Target, a polymerase beta nucleotidyltransferase domain-containing protein from the unclassified Parcubacteria group: MIKDEYIQQIKKVVEQVLGKKKVKVFLFGSATRQERFHDCGLGLVGKVSKPDVRRLQSIFEESVLPYKVDVVDFNQVSAVFKQNVFKQPIIWIKR

Starting binder, a 118-residue nanobody (VHH): QVQLVESGGGLVQAGGSLRLSCAASGSTFSLYSMGWYRQAPGKQRDFLAVIFTNGFTDYADSVKGRFTISRDNAKNTAYLQMNSLKVEDTAVYYCAAQDEVRPGRRYWGQGTQVTVSS

Predicted starting complex, target first:
């Protein structure tokens, strides 16, 4: 499971890009369930813009974090994918 | 923008130790997370260690217990103490920095070669 110190770093990035925007943000995938993982899903719901998704992706690709952070606009994913993600634990970053 | 210069690399016998330094200039060092990475020929650049501004550290499993990351904000320098070196640790070692207050692009040094002989 992802350590709290990494969650705090991810929160800083999210607040910089999305701080006052009507976008909810959560972590999903193996980072929320497994002791060891390589990828971390960052899900966005609400008034998501493509420029903000690209900016978040760029910052995480260039970060010192040891995990790959995949930024996903949940308005653009299939209903089946959404259902599968929400059947597993998630960690809210920004409500 | 921050500029990073690694030093302390070289040739060392297996079982030996080296301390790498990463000197930073051009920005407020105390606001940056610092990381160490390495890249062996033909391989991707691998994460080794990170130190946040609050002193939190973490390590890749392959080096945990042998490598120690540290920082000295007064000297604008991050360090990687490498003990019990193995031939497999042979690589170019890079430091990286990212502003924790305004996260953006990660800055890299030019790298320092570490060669571990049997």
């Amino acid at each position: 499971m992802i350590k709290d110190e990494y969650i705090q770093q991810i929160k800083k990035v999210v607040e910089q890009v999305l701080g006052k925007k009507k976008v909810k943000v959560f972590l999903f995938g193996s980072a929320t369930r497994q002791e060891r993982f390589h990828d971390c899903g960052l899900g966005l719901v609400g008034k998501v813009s493509k420029p903000d998704v690209r900016r978040l992706q760029s910052i995480f690709e260039e970060s010192v974090l040891p995990y790959k952070v995949d930024v996903v606009d949940f308005n653009q994913v299939s209903a089946v994918f959404k259902q599968n993600v929400f059947k597993q634990p998630i960690i809210w970053i920004k409500r | 923008q921050v500029q990073l210069v690694e030093s302390g690399g070289g040739l060392v016998q297996a079982g030996g130790s080296l301390r790498l330094s990463c000197a930073a200039s051009g920005s407020t060092f105390s606001l940056y997370s610092m990381g160490w990475y390495r890249q062996a020929p033909g391989k991707q650049r691998d994460f080794l260690a990170v130190i946040f501004t609050n002193g939190f550290t973490d390590y890749a499993d392959s080096v945990k217990g042998r490598f120690t990351i540290s920082r000295d904000n007064a000297k604008n320098t991050a360090y990687l103490q490498m003990n019990s070196l193995k031939v497999e640790d042979t690589a170019v070692y890079y430091c990286a920095a990212q502003d924790e207050v305004r996260p953006g692009r990660r800055y890299w040094g030019q790298g320092t070669q570490v060669t571990v002989s049997s």

The target site combined helical residues (Glu5, Tyr6, Gln9, Lys12, Val13, Gln16, Ile59, Glu61, Glu62) with loop residues (Lys3 and Ser63 through Tyr67). Numbering runs sequentially along each chain rather than following an antibody scheme. All structures, and all judgments of whether binding rose, fell or held, were computed rather than measured. Each candidate carried one or more swaps in the binder and was compared with the parent sequence, the best design up to that point.

## Candidate 1: P103Q

Pro103 in CDR3 rested on target Val13 and hydrogen-bonded through its backbone to target Gln16. With P103Q, binding was expected to decrease relative to the parent sequence. No reliable pose emerged. Proline restricts the backbone, so replacing it may have loosened the loop in this setting.

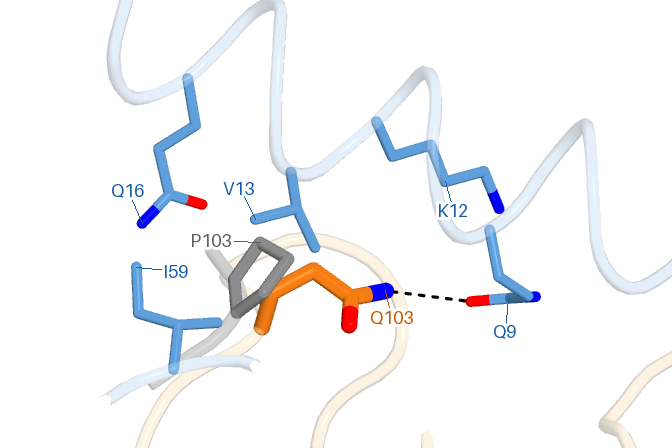
P103Q near target Gln9, Val13 and Gln16, with the old side chain gray, the new one orange and target residues blue. The close-ups each come from a single predicted structure, whose polar contacts are dashed; a bond that most other predictions lack is treated as absent in the text.

## Candidate 2: G35M

Gly35 in CDR1 had no consistent contact with the target. For G35M, predicted affinity fell below that of the parent sequence. The complex could not be modelled with confidence, leaving it unclear how the added side chain was accommodated.

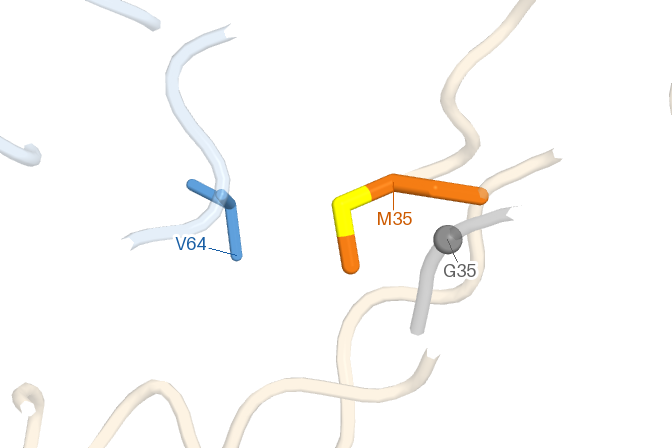
G35M beside target Val64.

## Candidate 3: S33G and G35M

Ser33 in CDR1 grazed target Gln9 and Val64, while Gly35 made no lasting contact. Together, S33G and G35M were predicted to destabilize binding. The pose was again uncertain. Removing the nearby serine side chain did not rescue the methionine here, and the starting design remained the parent sequence.

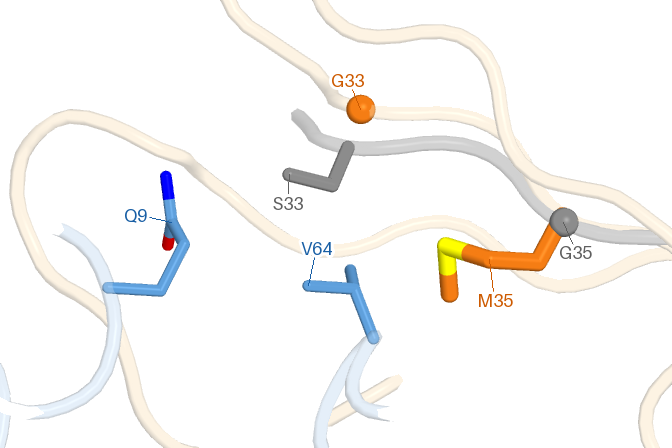
S33G and G35M with target Gln9 and Val64.

## Candidate 4: Q98V and P103Q

In CDR3, Gln98 lay against target Ser63 and Val64 and hydrogen-bonded to the Val64 backbone, while Pro103 met target Val13 and Gln16. Affinity with Q98V and P103Q was estimated to be higher than that of the parent sequence, and both swaps were carried forward.

Val98 kept the packing but gave up the hydrogen bond. Gln103 preserved the proline's contacts and added a hydrogen bond to target Gln9. Binder Arg106 gained a backbone hydrogen bond to target Glu62 and left Val64. Since P103Q alone had scored as a setback, the compact, nonpolar valine may have let the loop settle where the glutamine was useful. Q98V was never tried alone, so the gain belonged to the pair.

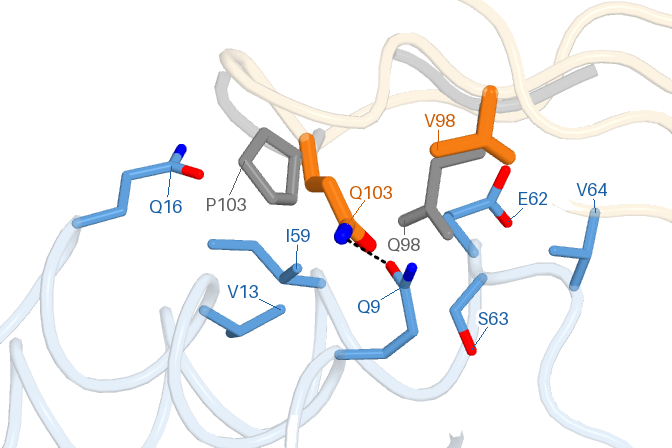
Q98V and P103Q with target Gln9, Val13, Gln16, Ser63 and Val64.

## Candidate 5: S33D

Ser33 now only brushed target Val64. S33D yielded a binder predicted to grip the target far less firmly than the parent sequence did. No dependable pose was found. A carboxylate beside a nonpolar valine would probably lose its surrounding water without finding a partner.

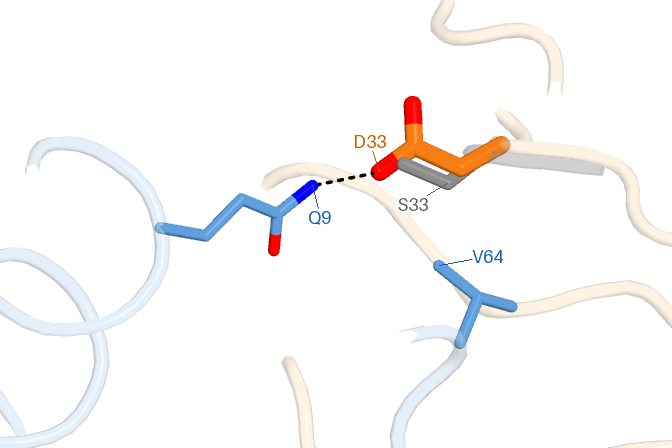
S33D near target Gln9 and Val64.

## Candidate 6: D58L

Asp58 in CDR2 formed a salt bridge with target Lys3, and both hydrogen-bonded to and lay against target Tyr6. With D58L, binding was expected to drop sharply from the parent level. The binder could not be placed reliably. Leucine is similar in shape to aspartate but can make neither polar interaction, which likely explained the loss.

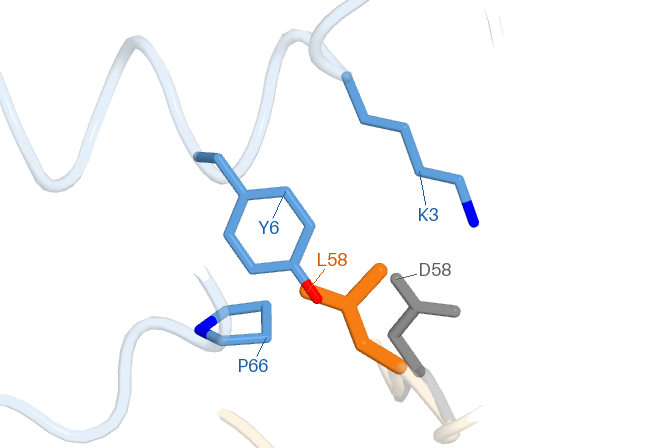
D58L laid onto the earlier design's pose, with target Lys3, Tyr6 and Pro66.

## Candidate 7: G104Y

Gly104 in CDR3 made glancing contact with target Ile59 and Glu62. For G104Y, computed affinity fell steeply against the parent sequence, and the pose was unresolved. The ring may have been too large, or the loop may have needed a backbone turn that glycine makes most easily.

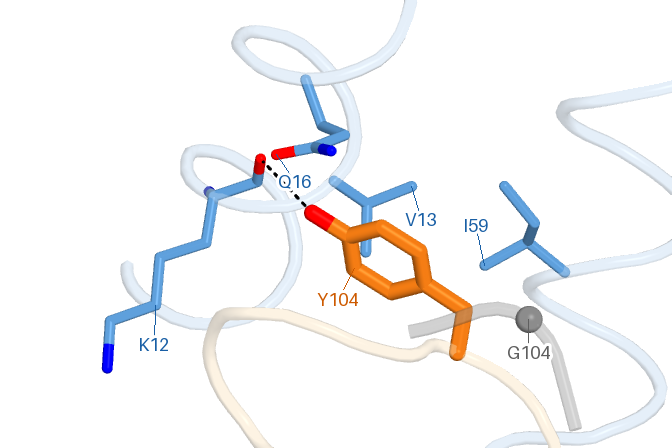
G104Y among target Lys12, Val13, Gln16 and Ile59.

## Candidate 8: D58W and E100W

Asp58 engaged target Lys3 and Tyr6, while Glu100 in CDR3 lay on target Gln9 and formed a salt bridge with target Lys12. D58W with E100W was predicted to be strongly destabilizing for binding. No trustworthy complex resulted. Both acids facing target lysines had given way to bulky rings, but the harm could not be divided between the swaps.

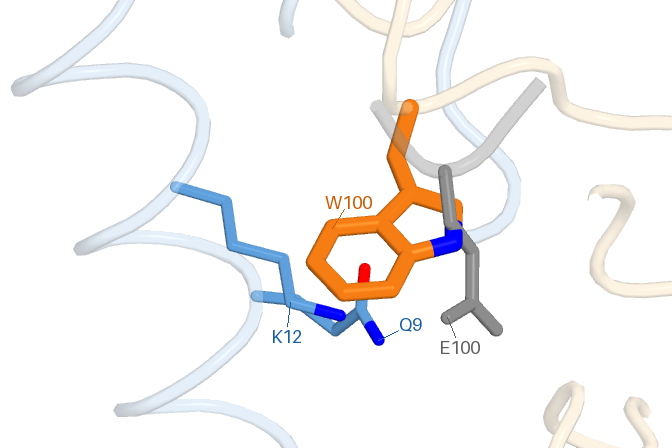
E100W laid onto the earlier design's pose, with target Gln9 and Lys12.

## Candidate 9: F52I

Phe52 in CDR2 lay across target Glu5, Tyr6 and Gln9. The affinity of F52I was estimated to be much lower than that of the parent sequence, with no well-defined pose. Being nonpolar was apparently not enough: a branched isoleucine probably could not cover the helix as the flat ring had.

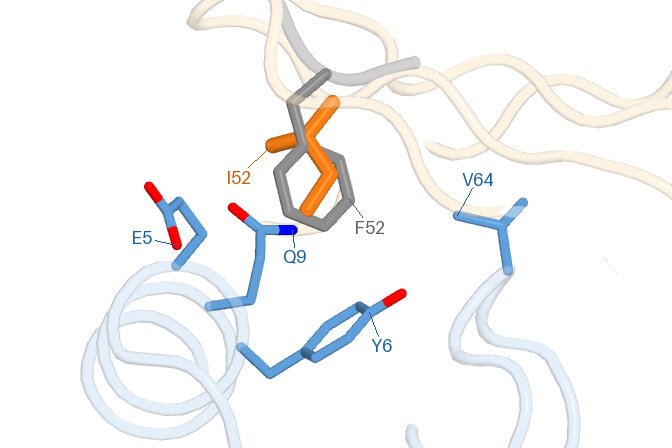
F52I with target Glu5, Tyr6, Gln9 and Val64.

## Candidate 10: G35M

In the parent sequence, which now carried Val98 and Gln103, Gly35 just reached target Val64. G35M yielded a binder predicted to hold the target more firmly, and the swap was kept.

Met35 packed against target Val64, and binder Phe52 took over from binder Val50 in contacting the same residue. The flexible, nonpolar methionine plausibly filled a gap beside the valine. The same swap had been unfavorable in candidate 2, so its benefit appeared to depend on the CDR3 changes.

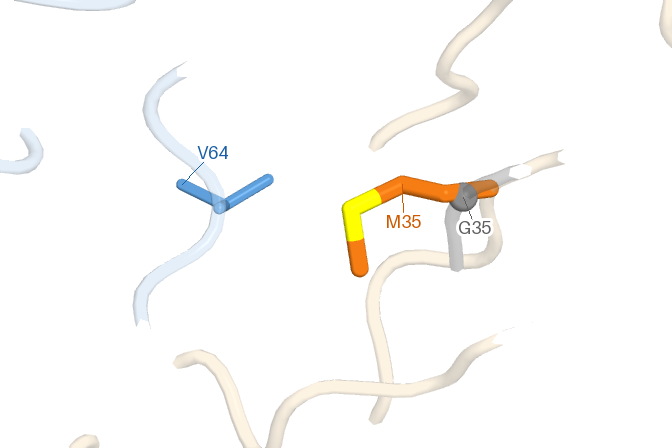
G35M next to target Val64.

## Candidate 11: S33G

Ser33 still sat at the edge of target Val64. With S33G, binding was expected to increase over the parent sequence, and this swap was also carried forward.

Gly33 itself hardly met the valine, and the gains lay elsewhere. Binder Glu100 hydrogen-bonded to target Gln9, and binder Arg105 formed a backbone-to-backbone hydrogen bond with target Glu62. Removing the side chain may have let CDR3 seat better. The design now differed from candidate 3 only by Q98V and P103Q, again pointing to that pair as the enabling change.

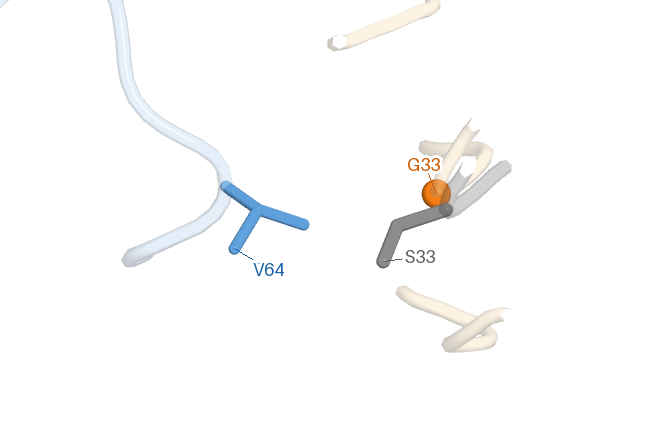
S33G beside target Val64.

## Candidate 12: N54S

Asn54 in CDR2 had no persistent target contact. For N54S, predicted affinity fell relative to the parent sequence. Ser54 made no steady contact either, yet binder Gln103 lost the packing and hydrogen bond it had by then formed with target Val64, and binder Arg105 lost its bond to target Glu62. The contacts did not explain how the swap caused these changes.

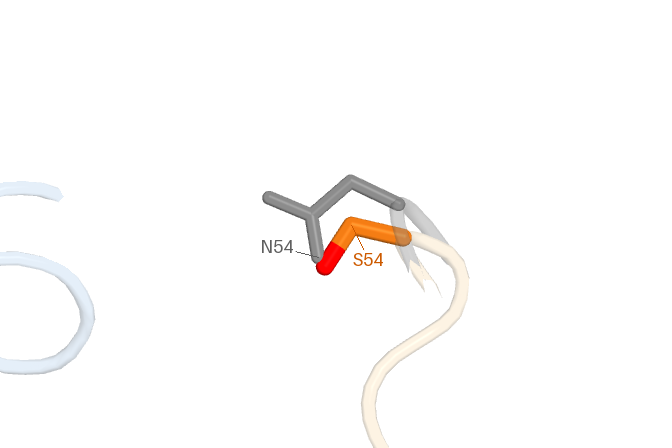
N54S, with no target residue close enough to be drawn.

## Candidate 13: M35G and Q103P

Met35 pressed on target Val64. Gln103 lay against target Val13 and Val64 and hydrogen-bonded to target Gln9, Gln16 and the Val64 backbone. Reverting both, with M35G and Q103P, was predicted to destabilize binding severely.

Gly35 scarcely reached the valine, and Pro103 retained only the Val13 and Gln16 contacts. Binder Val50 replaced Phe52 on target Val64, the backbone bond to target Glu62 passed from binder Arg105 to Arg106, and binder Glu100 regained its salt bridge with target Lys12. These shifts apparently could not offset the looser enclosure of Val64, though neither swap was isolated.

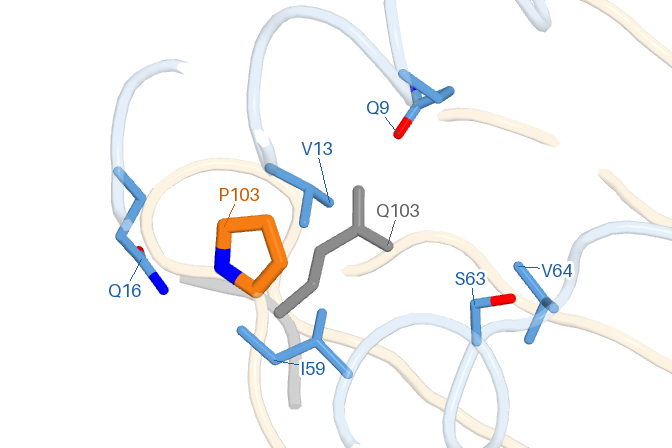
Q103P with target Gln9, Val13, Gln16 and Val64.

## Candidate 14: G33R

Gly33 lay just within reach of target Val64. The affinity of G33R was estimated to be far below that of the parent sequence, and no credible pose was obtained. Both charges had now fared badly here, suggesting a cramped spot unsuited to charged side chains.

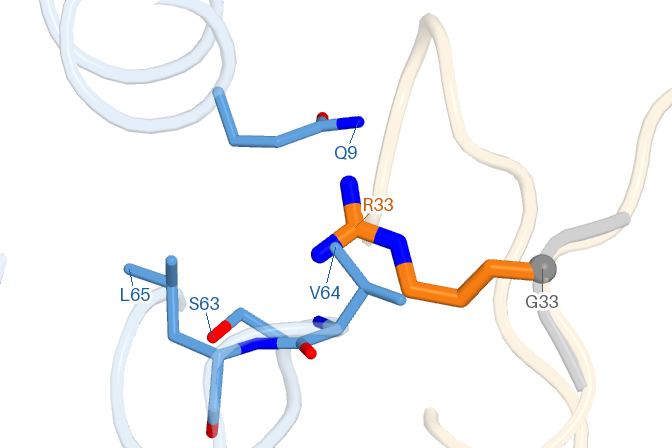
G33R laid onto the earlier design's pose, with target Gln9, Ser63, Val64 and Leu65.

## Candidate 15: M35G and D99S

Met35 packed against target Val64, whereas Asp99 in CDR3 had no regular target contact. M35G with D99S yielded a binder predicted to grip much less firmly than the parent sequence.

Gly35 only skimmed the valine, and Ser99 stayed clear of the target. Binder Phe52 and Gln103 both lost hold of target Val64, while binder Val50 settled on target Tyr6 and Val64, and the bridge from binder Glu100 to target Lys12 returned. The resemblance to candidate 13 implicated the missing methionine, although D99S may have contributed.

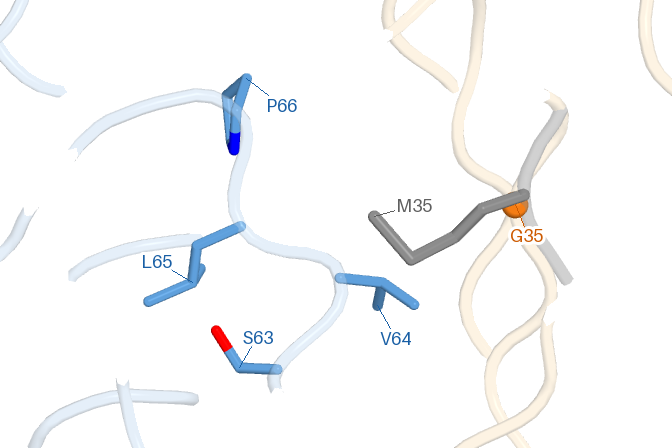
M35G with target Ser63, Val64, Leu65 and Pro66.

## Candidate 16: D58Y

Asp58 still packed against target Lys3 and Tyr6, with its salt bridge and hydrogen bond intact. With D58Y, binding was expected to decrease greatly from the parent level. The pose was indeterminate. Tyrosine can hydrogen-bond, but like leucine and tryptophan it lacks the negative charge, so the pairing with Lys3 probably mattered.

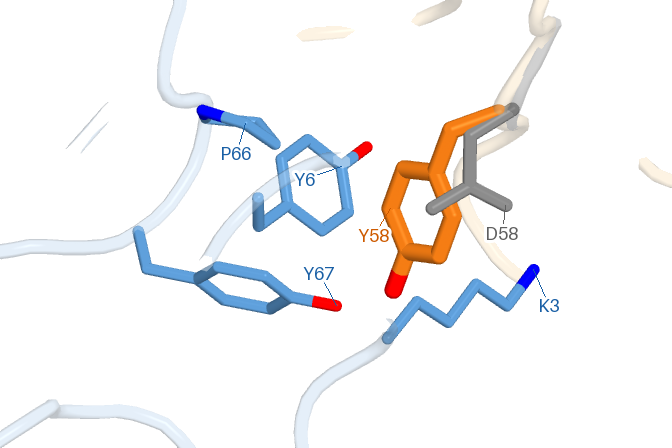
D58Y laid onto the earlier design's pose, with target Lys3, Tyr6, Pro66 and Tyr67.

## Candidate 17: R102I

Arg102 in CDR3 lightly touched target Gln16. For R102I, predicted affinity stayed about level, and the parent sequence was retained. Ile102 made the same marginal contact, suggesting that this side chain contributed little to the interface.

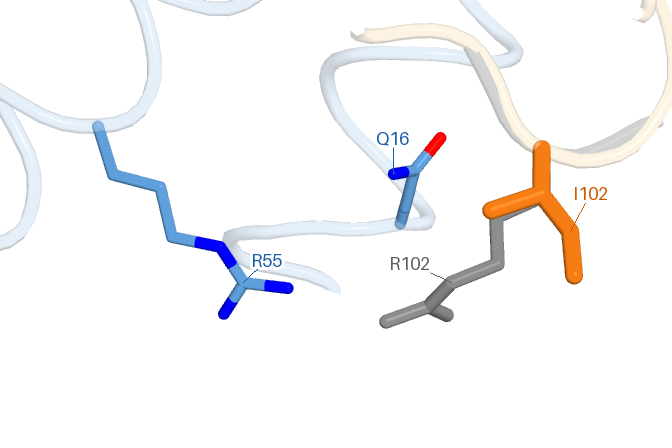
R102I near target Gln16 and Arg55.

## The final design

The best design was candidate 11, carrying S33G, G35M, Q98V and P103Q. It had a confidently modelled interface and was predicted to bind far better than the starting nanobody.

Final sequence: QVQLVESGGGLVQAGGSLRLSCAASGSTFSLYGMMWYRQAPGKQRDFLAVIFTNGFTDYADSVKGRFTISRDNAKNTAYLQMNSLKVEDTAVYYCAAVDEVRQGRRYWGQGTQVTVSS

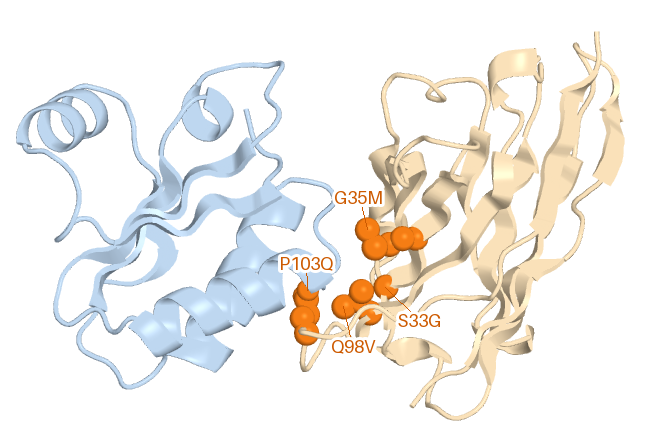
The final complex, with the target pale blue, the binder pale orange and the side chains that differ from the start as orange spheres.

## What the predictions favored

The predictions favored enclosing target Val64 with nonpolar side chains from binder Met35, Phe52 and Val98. Binder Gln103 joined them while also hydrogen-bonding across to the target helix at Gln9 and Gln16. Methionine at binder position 35 and glycine at 33 helped only once Val98 and Gln103 were present.

At target Lys3, Glu5 and Tyr6, the models favored an aromatic ring at binder position 52 and aspartate at 58. Binder Phe56 also covered this patch and Phe47 rested on target Pro66, though neither was varied. Binder Glu100 bonded to target Gln9, and Arg105 and Arg106 held the target at Glu62 and Ser63, largely through backbone hydrogen bonds.

The predictions argued against charge at binder position 33, larger uncharged residues at 58, isoleucine at 52, serine at 54 and tyrosine in place of Gly104. Position 102 tolerated isoleucine without gain. A salt bridge to target Lys12 appeared dispensable, since the best design lacked it, and regaining it did not make up for poorer packing around Val64.